The surface that the binder covered on its target, a DUF1540 domain-containing protein from Clostridium, consisted mostly of loops. One loop presented a tryptophan, a tyrosine and a stretch of open backbone to the heavy chain, while a polar patch near the amino terminus lay mainly under the light chain.

Target sequence: MAKLNCSVKNCTNNYDSYCCINEIKVVGAQASASEATCCENFQESEDAFTNNIQTPNINLSINCEATNCNHNSNCTCEADYVDINGAWAYECGETKCSSFSCK

Starting antibody Fv: VH: QVQLVQSGAEVKKPGASVKVSCKAFGYTFTSYPIHWVRQAPGQGLEWVGWISTKLGKTNYAQKFQGRVTMTRDTSISTAYMELSRLRSDDTAVYYCARGDSNIEALDIWGQGTMVTVSS VL: DIQMTQSPSSVSASVGDRVTIACRASESIFTYLNWYQQRPGKAPQLLIYAASSLYSGVPSRFSGSGSGTDFTLTINSLQPEDFATYYCQQYKSLAITFGGGTKLEIK

The predicted pose of the binder on its target:
Amino acid sequence: MAKLNCSVKNCTNNYDSYCCINEIKVVGAQASASEATCCENFQESEDAFTNNIQTPNINLSINCEATNCNHNSNCTCEADYVDINGAWAYECGETKCSSFSCK
Amino acid sequence: QVQLVQSGAEVKKPGASVKVSCKAFGYTFTSYPIHWVRQAPGQGLEWVGWISTKLGKTNYAQKFQGRVTMTRDTSISTAYMELSRLRSDDTAVYYCARGDSNIEALDIWGQGTMVTVSS
Amino acid sequence: DIQMTQSPSSVSASVGDRVTIACRASESIFTYLNWYQQRPGKAPQLLIYAASSLYSGVPSRFSGSGSGTDFTLTINSLQPEDFATYYCQQYKSLAITFGGGTKLEIK
Repeated sequence: MAKLNCSVKNCTNNYDSYCCINEIKVVGAQASASEATCCENFQESEDAFTNNIQTPNINLSINCEATNCNHNSNCTCEADYVDINGAWAYECGETKCSSFSCK
Repeated sequence: QVQLVQSGAEVKKPGASVKVSCKAFGYTFTSYPIHWVRQAPGQGLEWVGWISTKLGKTNYAQKFQGRVTMTRDTSISTAYMELSRLRSDDTAVYYCARGDSNIEALDIWGQGTMVTVSS
Repeated sequence: DIQMTQSPSSVSASVGDRVTIACRASESIFTYLNWYQQRPGKAPQLLIYAASSLYSGVPSRFSGSGSGTDFTLTINSLQPEDFATYYCQQYKSLAITFGGGTKLEIK
């Protein structure tokens, strides 16, 4: 479980910079930098600027394909804090894990 | 060169509307949202709202809800902001600015459009 | 809305001085903060993004620091061209907001 903050305000799962799902997946198995990662669970919403269904999670499970990350252990993120960034993103590929730390 | 070029200054009477244009050059217009920010004479910066240039979706500051409309025309790489029912405290320079999702900042700004509302 | 409070509102300093400008958020904004410079009669220009990252082409005498609610912009070895107003800006909320600005005057 990691604390997560997310700046992707137009994601249907975002509430006040927290994520409303209990588990996310960071993709980018070949990533050597944050920009090569993204949150697979990004879903643009018609009402991304408001989220009426919310159980915001301060802590959640993070599965991660980026095995080059220092925080990755058996495709699970062991970081205490994770930032997912991509303000104004339209697509998954415009999101990123800014906590990525290359081995 | 990457730049945003805005329409010229406007003088309006209270109760009128104004439409400011913002044309993009040197980059793929639909890859970056456009924000609108205004600055009253001698005052700070105030966010008005933004538009997704790809999807046409908008978000407006609550203060402007019901009075502002943001649109874009992707065929000419141009964003627009229309503000209706103008009042004297709408007198300001109106800027458009490009949002960059990678750095999460407004990295390219237009030159500004002065809108003066006087009776 | 998240309120952004800058201090001081203005400062006078000499070329070569070190100047520090503070920005405080009404709630934690993590590192979701940018700094802009606005020279008189010009549009704002981006200086710092993500609280501490220097934008391309910005001189290394500029630096940003902080997280949570308290942030600073530092200008080391002030130059004549640094005469401007500086704004912080948060993007944690959907309604982004700016600080009130700090006017830097060069003696």

All structures and binding effects described here were computed, not measured in a laboratory. Residues are numbered sequentially along each chain, without an antibody numbering scheme. Binder residues are marked heavy-chain or light-chain, and unmarked residues belong to the target. Each variant was built on the best design so far, called the template.

The first variant, heavy-chain S101R, was predicted to bind about as well as the template. The serine, in CDR-H3, had no steady partner, whereas arginine lay against W88 and formed a salt bridge with E94. The cost of ordering and desolvating a long, charged side chain may have offset these contacts, and serine stayed.

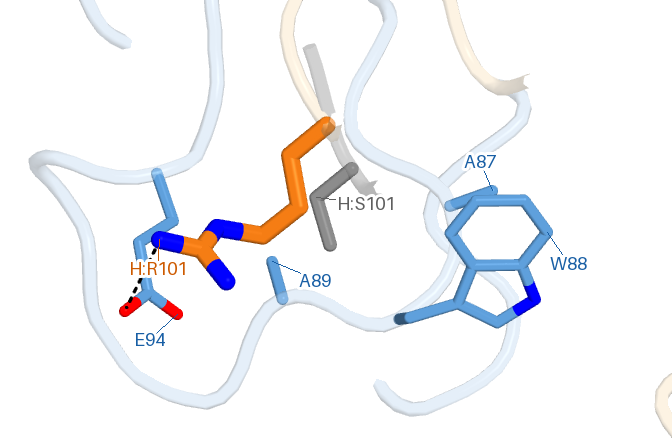
Heavy-chain S101R, with the old side chain in gray, the new one in orange, and target residues including W88 and E94 in blue. Each close-up shows one of several predicted models, with close polar atoms joined by dashes; only those that persist from model to model count as bonds in the text.

Heavy-chain E104D likely beat the template on binding, according to the prediction. Aspartate kept the glutamate's hydrogen bonds to S7 and the backbone of G86 and A87, and added packing against G86. The backbone of heavy-chain N102 also gained a hydrogen bond to N85. A carboxylate on a shorter tether apparently let CDR-H3 settle closer, and this variant became the template.

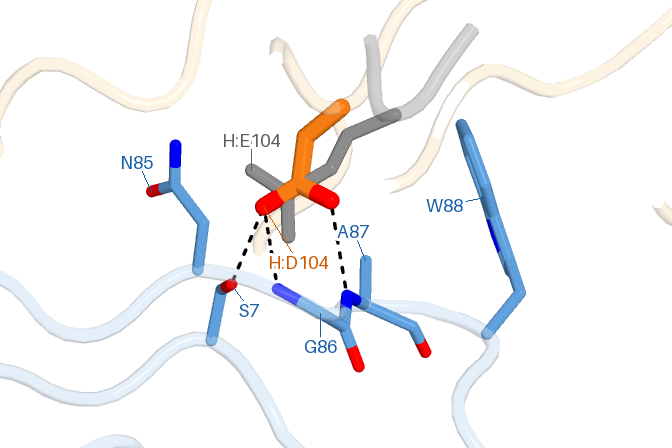
Heavy-chain E104D beside target S7, N85, G86 and A87.

Under heavy-chain G99L with light-chain L94Q, predicted binding was severely impaired. The glycine had grazed W88, and the light-chain leucine had rested on K9. The variant could not be placed reliably on the target, so it offered no contacts to interpret. Crowding near W88 was plausible, but neither substitution was tested alone.

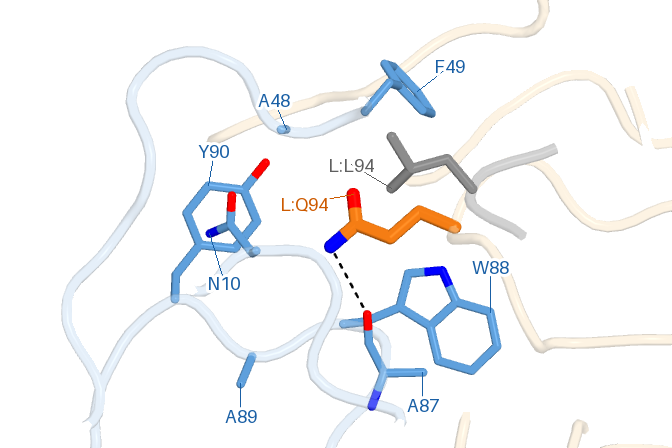
Light-chain L94Q with target N10, A48, F49 and W88.

Per the model, light-chain Y91K probably impaired recognition. Tyrosine had packed against S7, while lysine only brushed A87. The exchange seemed to remove a supporting ring and leave a charge without a partner.

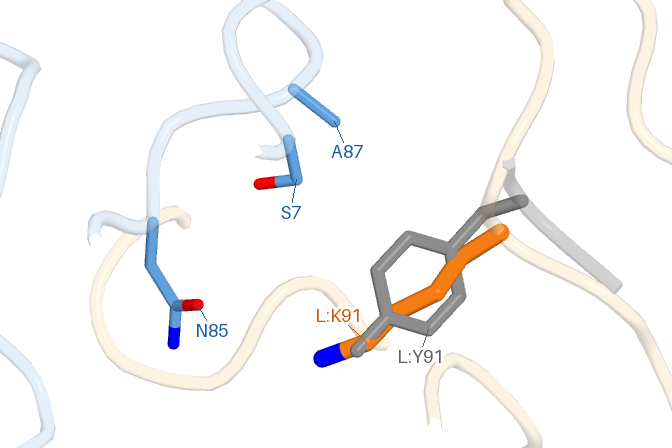
Light-chain Y91K near target S7, N85 and A87.

When light-chain F30G was applied, binding was expected to persist about unchanged. The ring's contacts with S17 and Y18 disappeared, as did that of heavy-chain L106 with W88. However, light-chain E27 also no longer sat near the like-charged D16. That relief may have balanced the losses, or the ring may have contributed little. The template was retained.

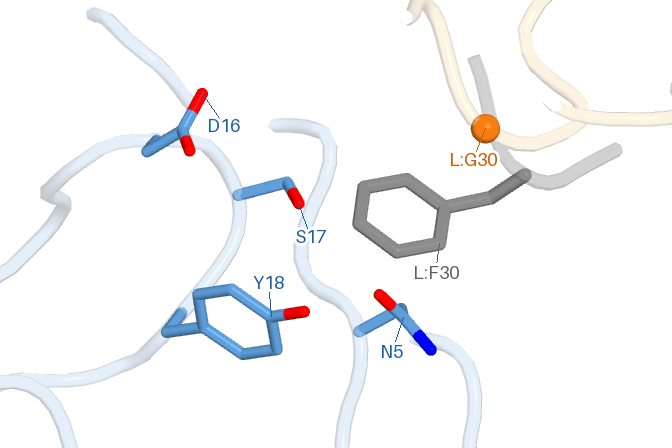
Light-chain F30G near target N5, D16, S17 and Y18.

With heavy-chain H35M and light-chain K92E, the complex was predicted to form about as readily as before. Methionine met W88 as histidine had. The charge reversal turned a salt bridge with D16 into a repulsion, but the glutamate paired with K9, hydrogen-bonded to it through the backbone and also bonded to S17. Light-chain I96 came against W88 as well. Having both charges nearby, the target could apparently offer a partner to either sign. Neither substitution was kept.

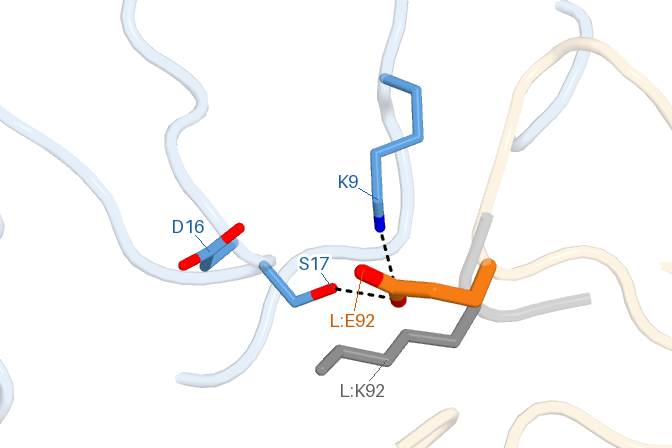
Light-chain K92E among target K9, D16 and S17.

Next to the template, the light-chain K92T variant was predicted to bind worse. Threonine gave up the salt bridge with D16 and scarcely reached K9. Although light-chain L94 picked up N10, heavy-chain S52 lost Y90 and heavy-chain L106 lost W88. Together with the preceding variant, this suggested that the position needed enough length and charge to engage one of its neighbors.

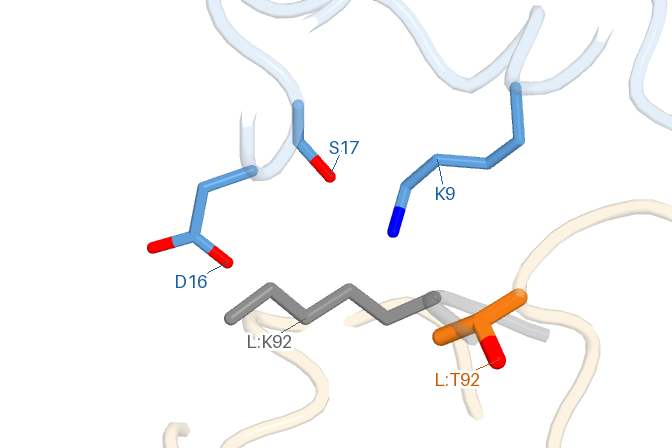
Light-chain K92T among target K9, D16 and S17.

Against the template, heavy-chain G99A with light-chain Y32W likely lost on computed binding. Alanine pressed on W88, while heavy-chain P33 and heavy-chain L106 lost contact with it. The new tryptophan covered S7, K9 and S17 but lacked the tyrosine's hydrogen bonds to the backbone of C6 and S7. Either change could have outweighed the gains elsewhere, which included a hydrogen bond from heavy-chain S52 to E94.

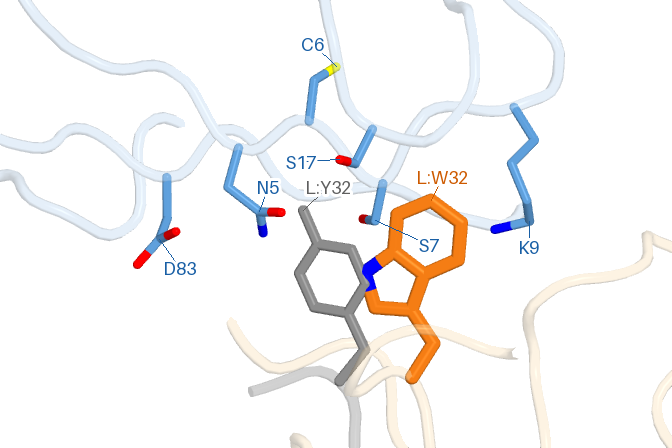
Light-chain Y32W beside target C6, S7, K9 and S17.

Modelled binding improved under light-chain F30Y/L94Y. At light-chain position 30, the ring left S17 and Y18 to lie on N5 and hydrogen-bond to D83. Light-chain Y94 kept the leucine's contact with K9 and added a hydrogen bond to its backbone. Tyrosine probably suited this polar patch by combining a flat face with a hydroxyl. The pair entered the template together, their separate contributions unresolved.

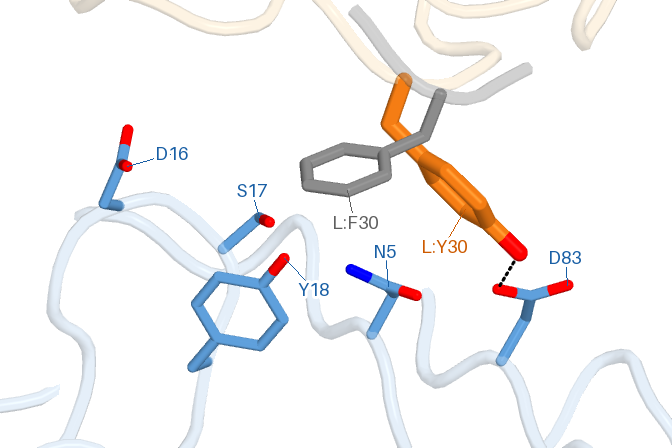
Light-chain F30Y with target N5, S17, Y18 and D83.

The model indicated that heavy-chain D100F/D104R greatly impaired recognition. Heavy-chain D100 had only skimmed W88, but heavy-chain D104 had tied together S7, G86 and A87. No dependable complex emerged. A long cation was unlikely to replace that carboxylate's hydrogen bonds, although the phenylalanine might also have disturbed the loop.

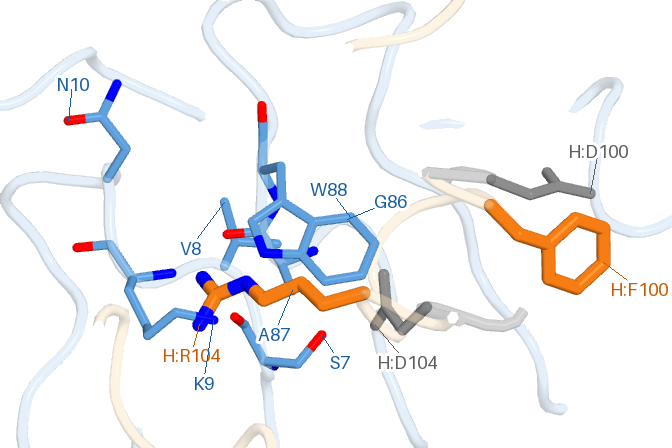
Heavy-chain D100F/D104R laid onto the template's pose, near target S7, G86, A87 and W88.

When heavy-chain D104Y was applied with light-chain Y94R, the hold on the target was expected to weaken sharply. The binding geometry was again uncertain. The pair removed both the compact carboxylate and the tyrosine bonded to K9. In the old arrangement, it would presumably have forced a ring against the target's backbone and set a positive charge beside that lysine.

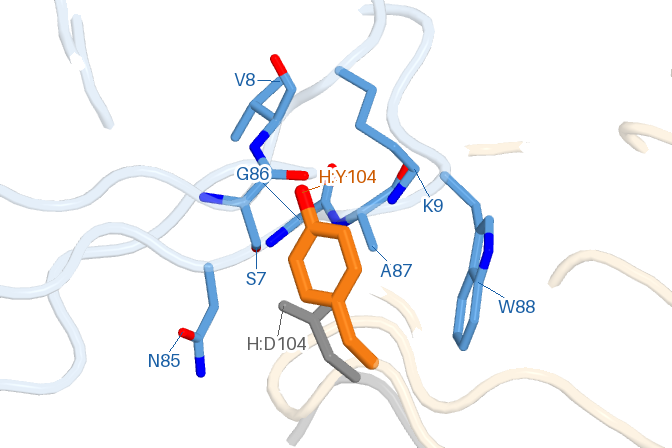
Heavy-chain D104Y superimposed on the template's pose, with target S7, N85, G86 and A87.

Once the binder underwent heavy-chain S101N, its complex was predicted to form more readily. Serine had made only glancing contacts. Asparagine packed against G86 and W88 and hydrogen-bonded to the backbone of A87 and W88, while its own backbone bonded to that of G86. Heavy-chain P33 lost its contact with W88, and heavy-chain D104 its packing against G86. A short amide seemed to match the open backbone in a way that arginine had not, and it was carried forward.

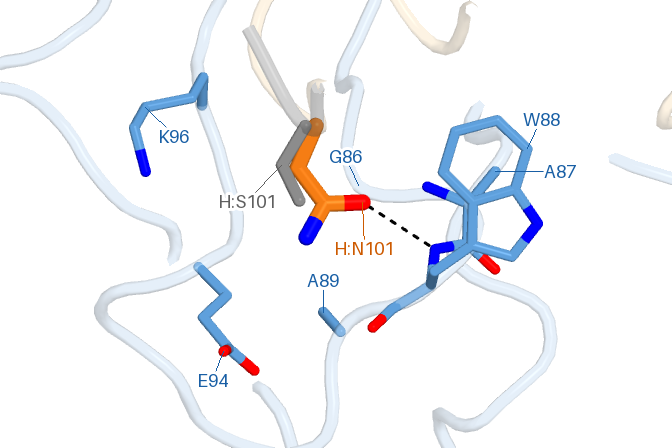
Heavy-chain S101N beside target G86, A87 and W88.

Compared with this template, the heavy-chain L55S/G99F variant was predicted to bind far worse. Serine abandoned the leucine's contact with Y90, while phenylalanine pressed against A87 and W88. Heavy-chain K54 stopped packing against E91, and heavy-chain N59 lost its hydrogen bond to Y90. The added ring may have displaced the target loop from CDR-H2, though loss of the leucine could also have loosened it.

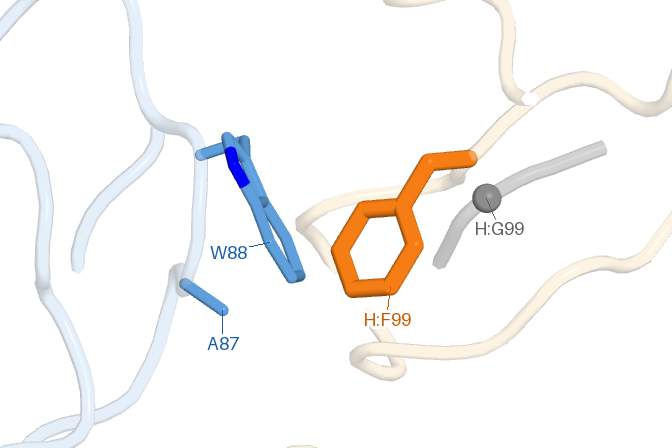
Heavy-chain G99F beside target A87 and W88.

Heavy-chain D104M likely lost to the template by a wide margin in predicted binding. Methionine could not be expected to reproduce the aspartate's hydrogen bonds to S7, G86 and A87, and no trustworthy arrangement of the complex was found. As a lone substitution, it gave the clearest evidence that this carboxylate anchored the interface.

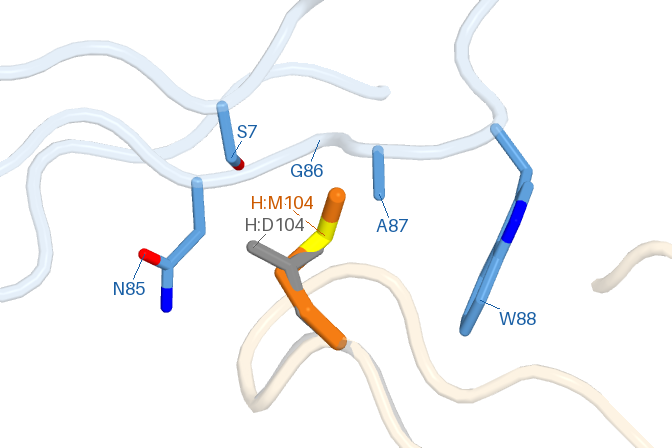
Heavy-chain D104M laid onto the template's pose, with target S7, N85, G86 and A87.

Computed binding was roughly preserved under heavy-chain I103T with light-chain Y94S. Threonine, like isoleucine, hardly reached N85. Serine surrendered the tyrosine's hydrogen bond to K9 and its packing against K9 and A48, while heavy-chain P33 regained W88. The contacts did not fully explain the tie, which hinted that this tyrosine was dispensable. The template stayed as it was.

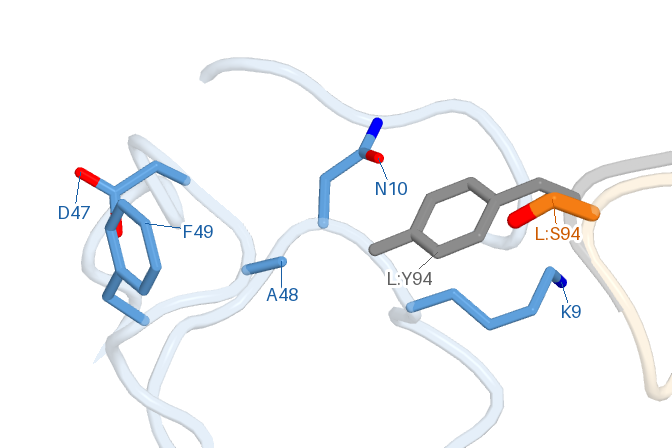
Light-chain Y94S near target K9, N10 and A48.

By the model's estimate, light-chain Y32T probably weakened recognition. Tyrosine had covered C6, S7 and S17 and hydrogen-bonded to the backbone of the first two. Threonine merely brushed N5, its hydroxyl apparently held too close to the binder to do the same work.

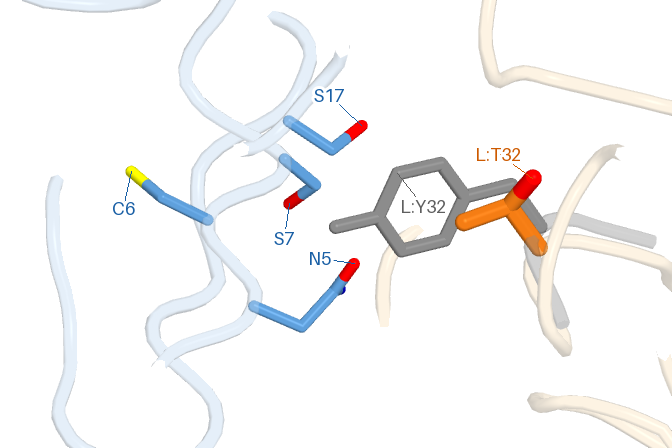
Light-chain Y32T with target N5, C6, S7 and S17.

With heavy-chain H35W in place, binding was expected to weaken. Tryptophan still met W88, but light-chain I96 lost that contact, and heavy-chain N101 lost its hydrogen bond to the A87 backbone. The larger ring may have shifted the target loop, at a cost that new contacts, such as those of light-chain Y94 with N10, did not repay.

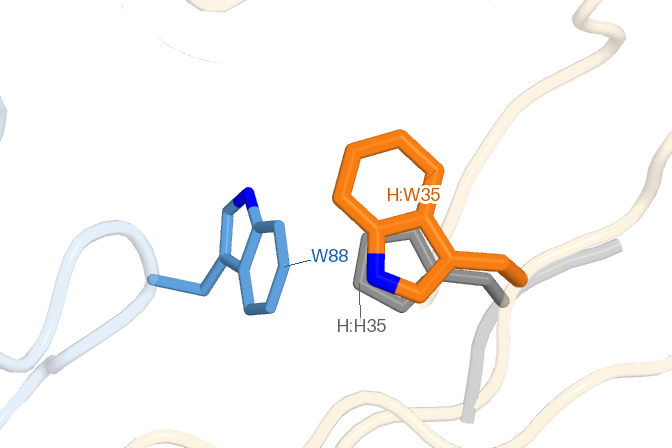
Heavy-chain H35W beside target W88.

The best design overall combined heavy-chain S101N/E104D with light-chain F30Y/L94Y. It was predicted to bind far better than the starting Fv, and its interface was modelled with confidence.

Final sequence: VH: QVQLVQSGAEVKKPGASVKVSCKAFGYTFTSYPIHWVRQAPGQGLEWVGWISTKLGKTNYAQKFQGRVTMTRDTSISTAYMELSRLRSDDTAVYYCARGDNNIDALDIWGQGTMVTVSS VL: DIQMTQSPSSVSASVGDRVTIACRASESIYTYLNWYQQRPGKAPQLLIYAASSLYSGVPSRFSGSGSGTDFTLTINSLQPEDFATYYCQQYKSYAITFGGGTKLEIK

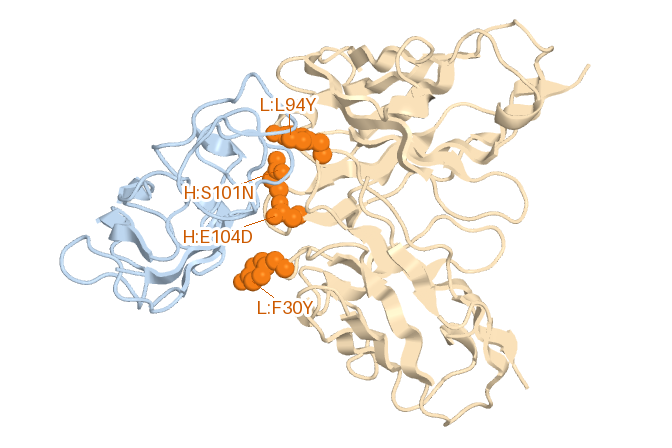
The final complex, with the target in pale blue, the binder in pale orange and the side chains that differ from the start as orange spheres.

Above all, the predictions favored short polar side chains against the target backbone from G86 to W88. Aspartate served best at heavy-chain 104, where every variant lacking a carboxylate fared far worse, and asparagine served best at heavy-chain 101. Around W88, they favored a pocket lined by heavy-chain H35, heavy-chain W50, heavy-chain L106 and light-chain I96, without extra bulk. Tryptophan at heavy-chain 35 was disfavored, as was every variant replacing heavy-chain G99, although each of those carried a second substitution. Next to this pocket, CDR-H2 enclosed Y90 and paired its lysines with E44 and E91.

On the light chain, the predictions favored tyrosine at positions 32 and 91, near target S7, and a long charged residue at 92. Tyrosines at light-chain 30 and 94 helped as a pair, yet both sites also tolerated small residues. The changes to avoid were those that removed the anchoring carboxylate, crowded W88 or left light-chain 32 or 92 too short to reach its polar partners.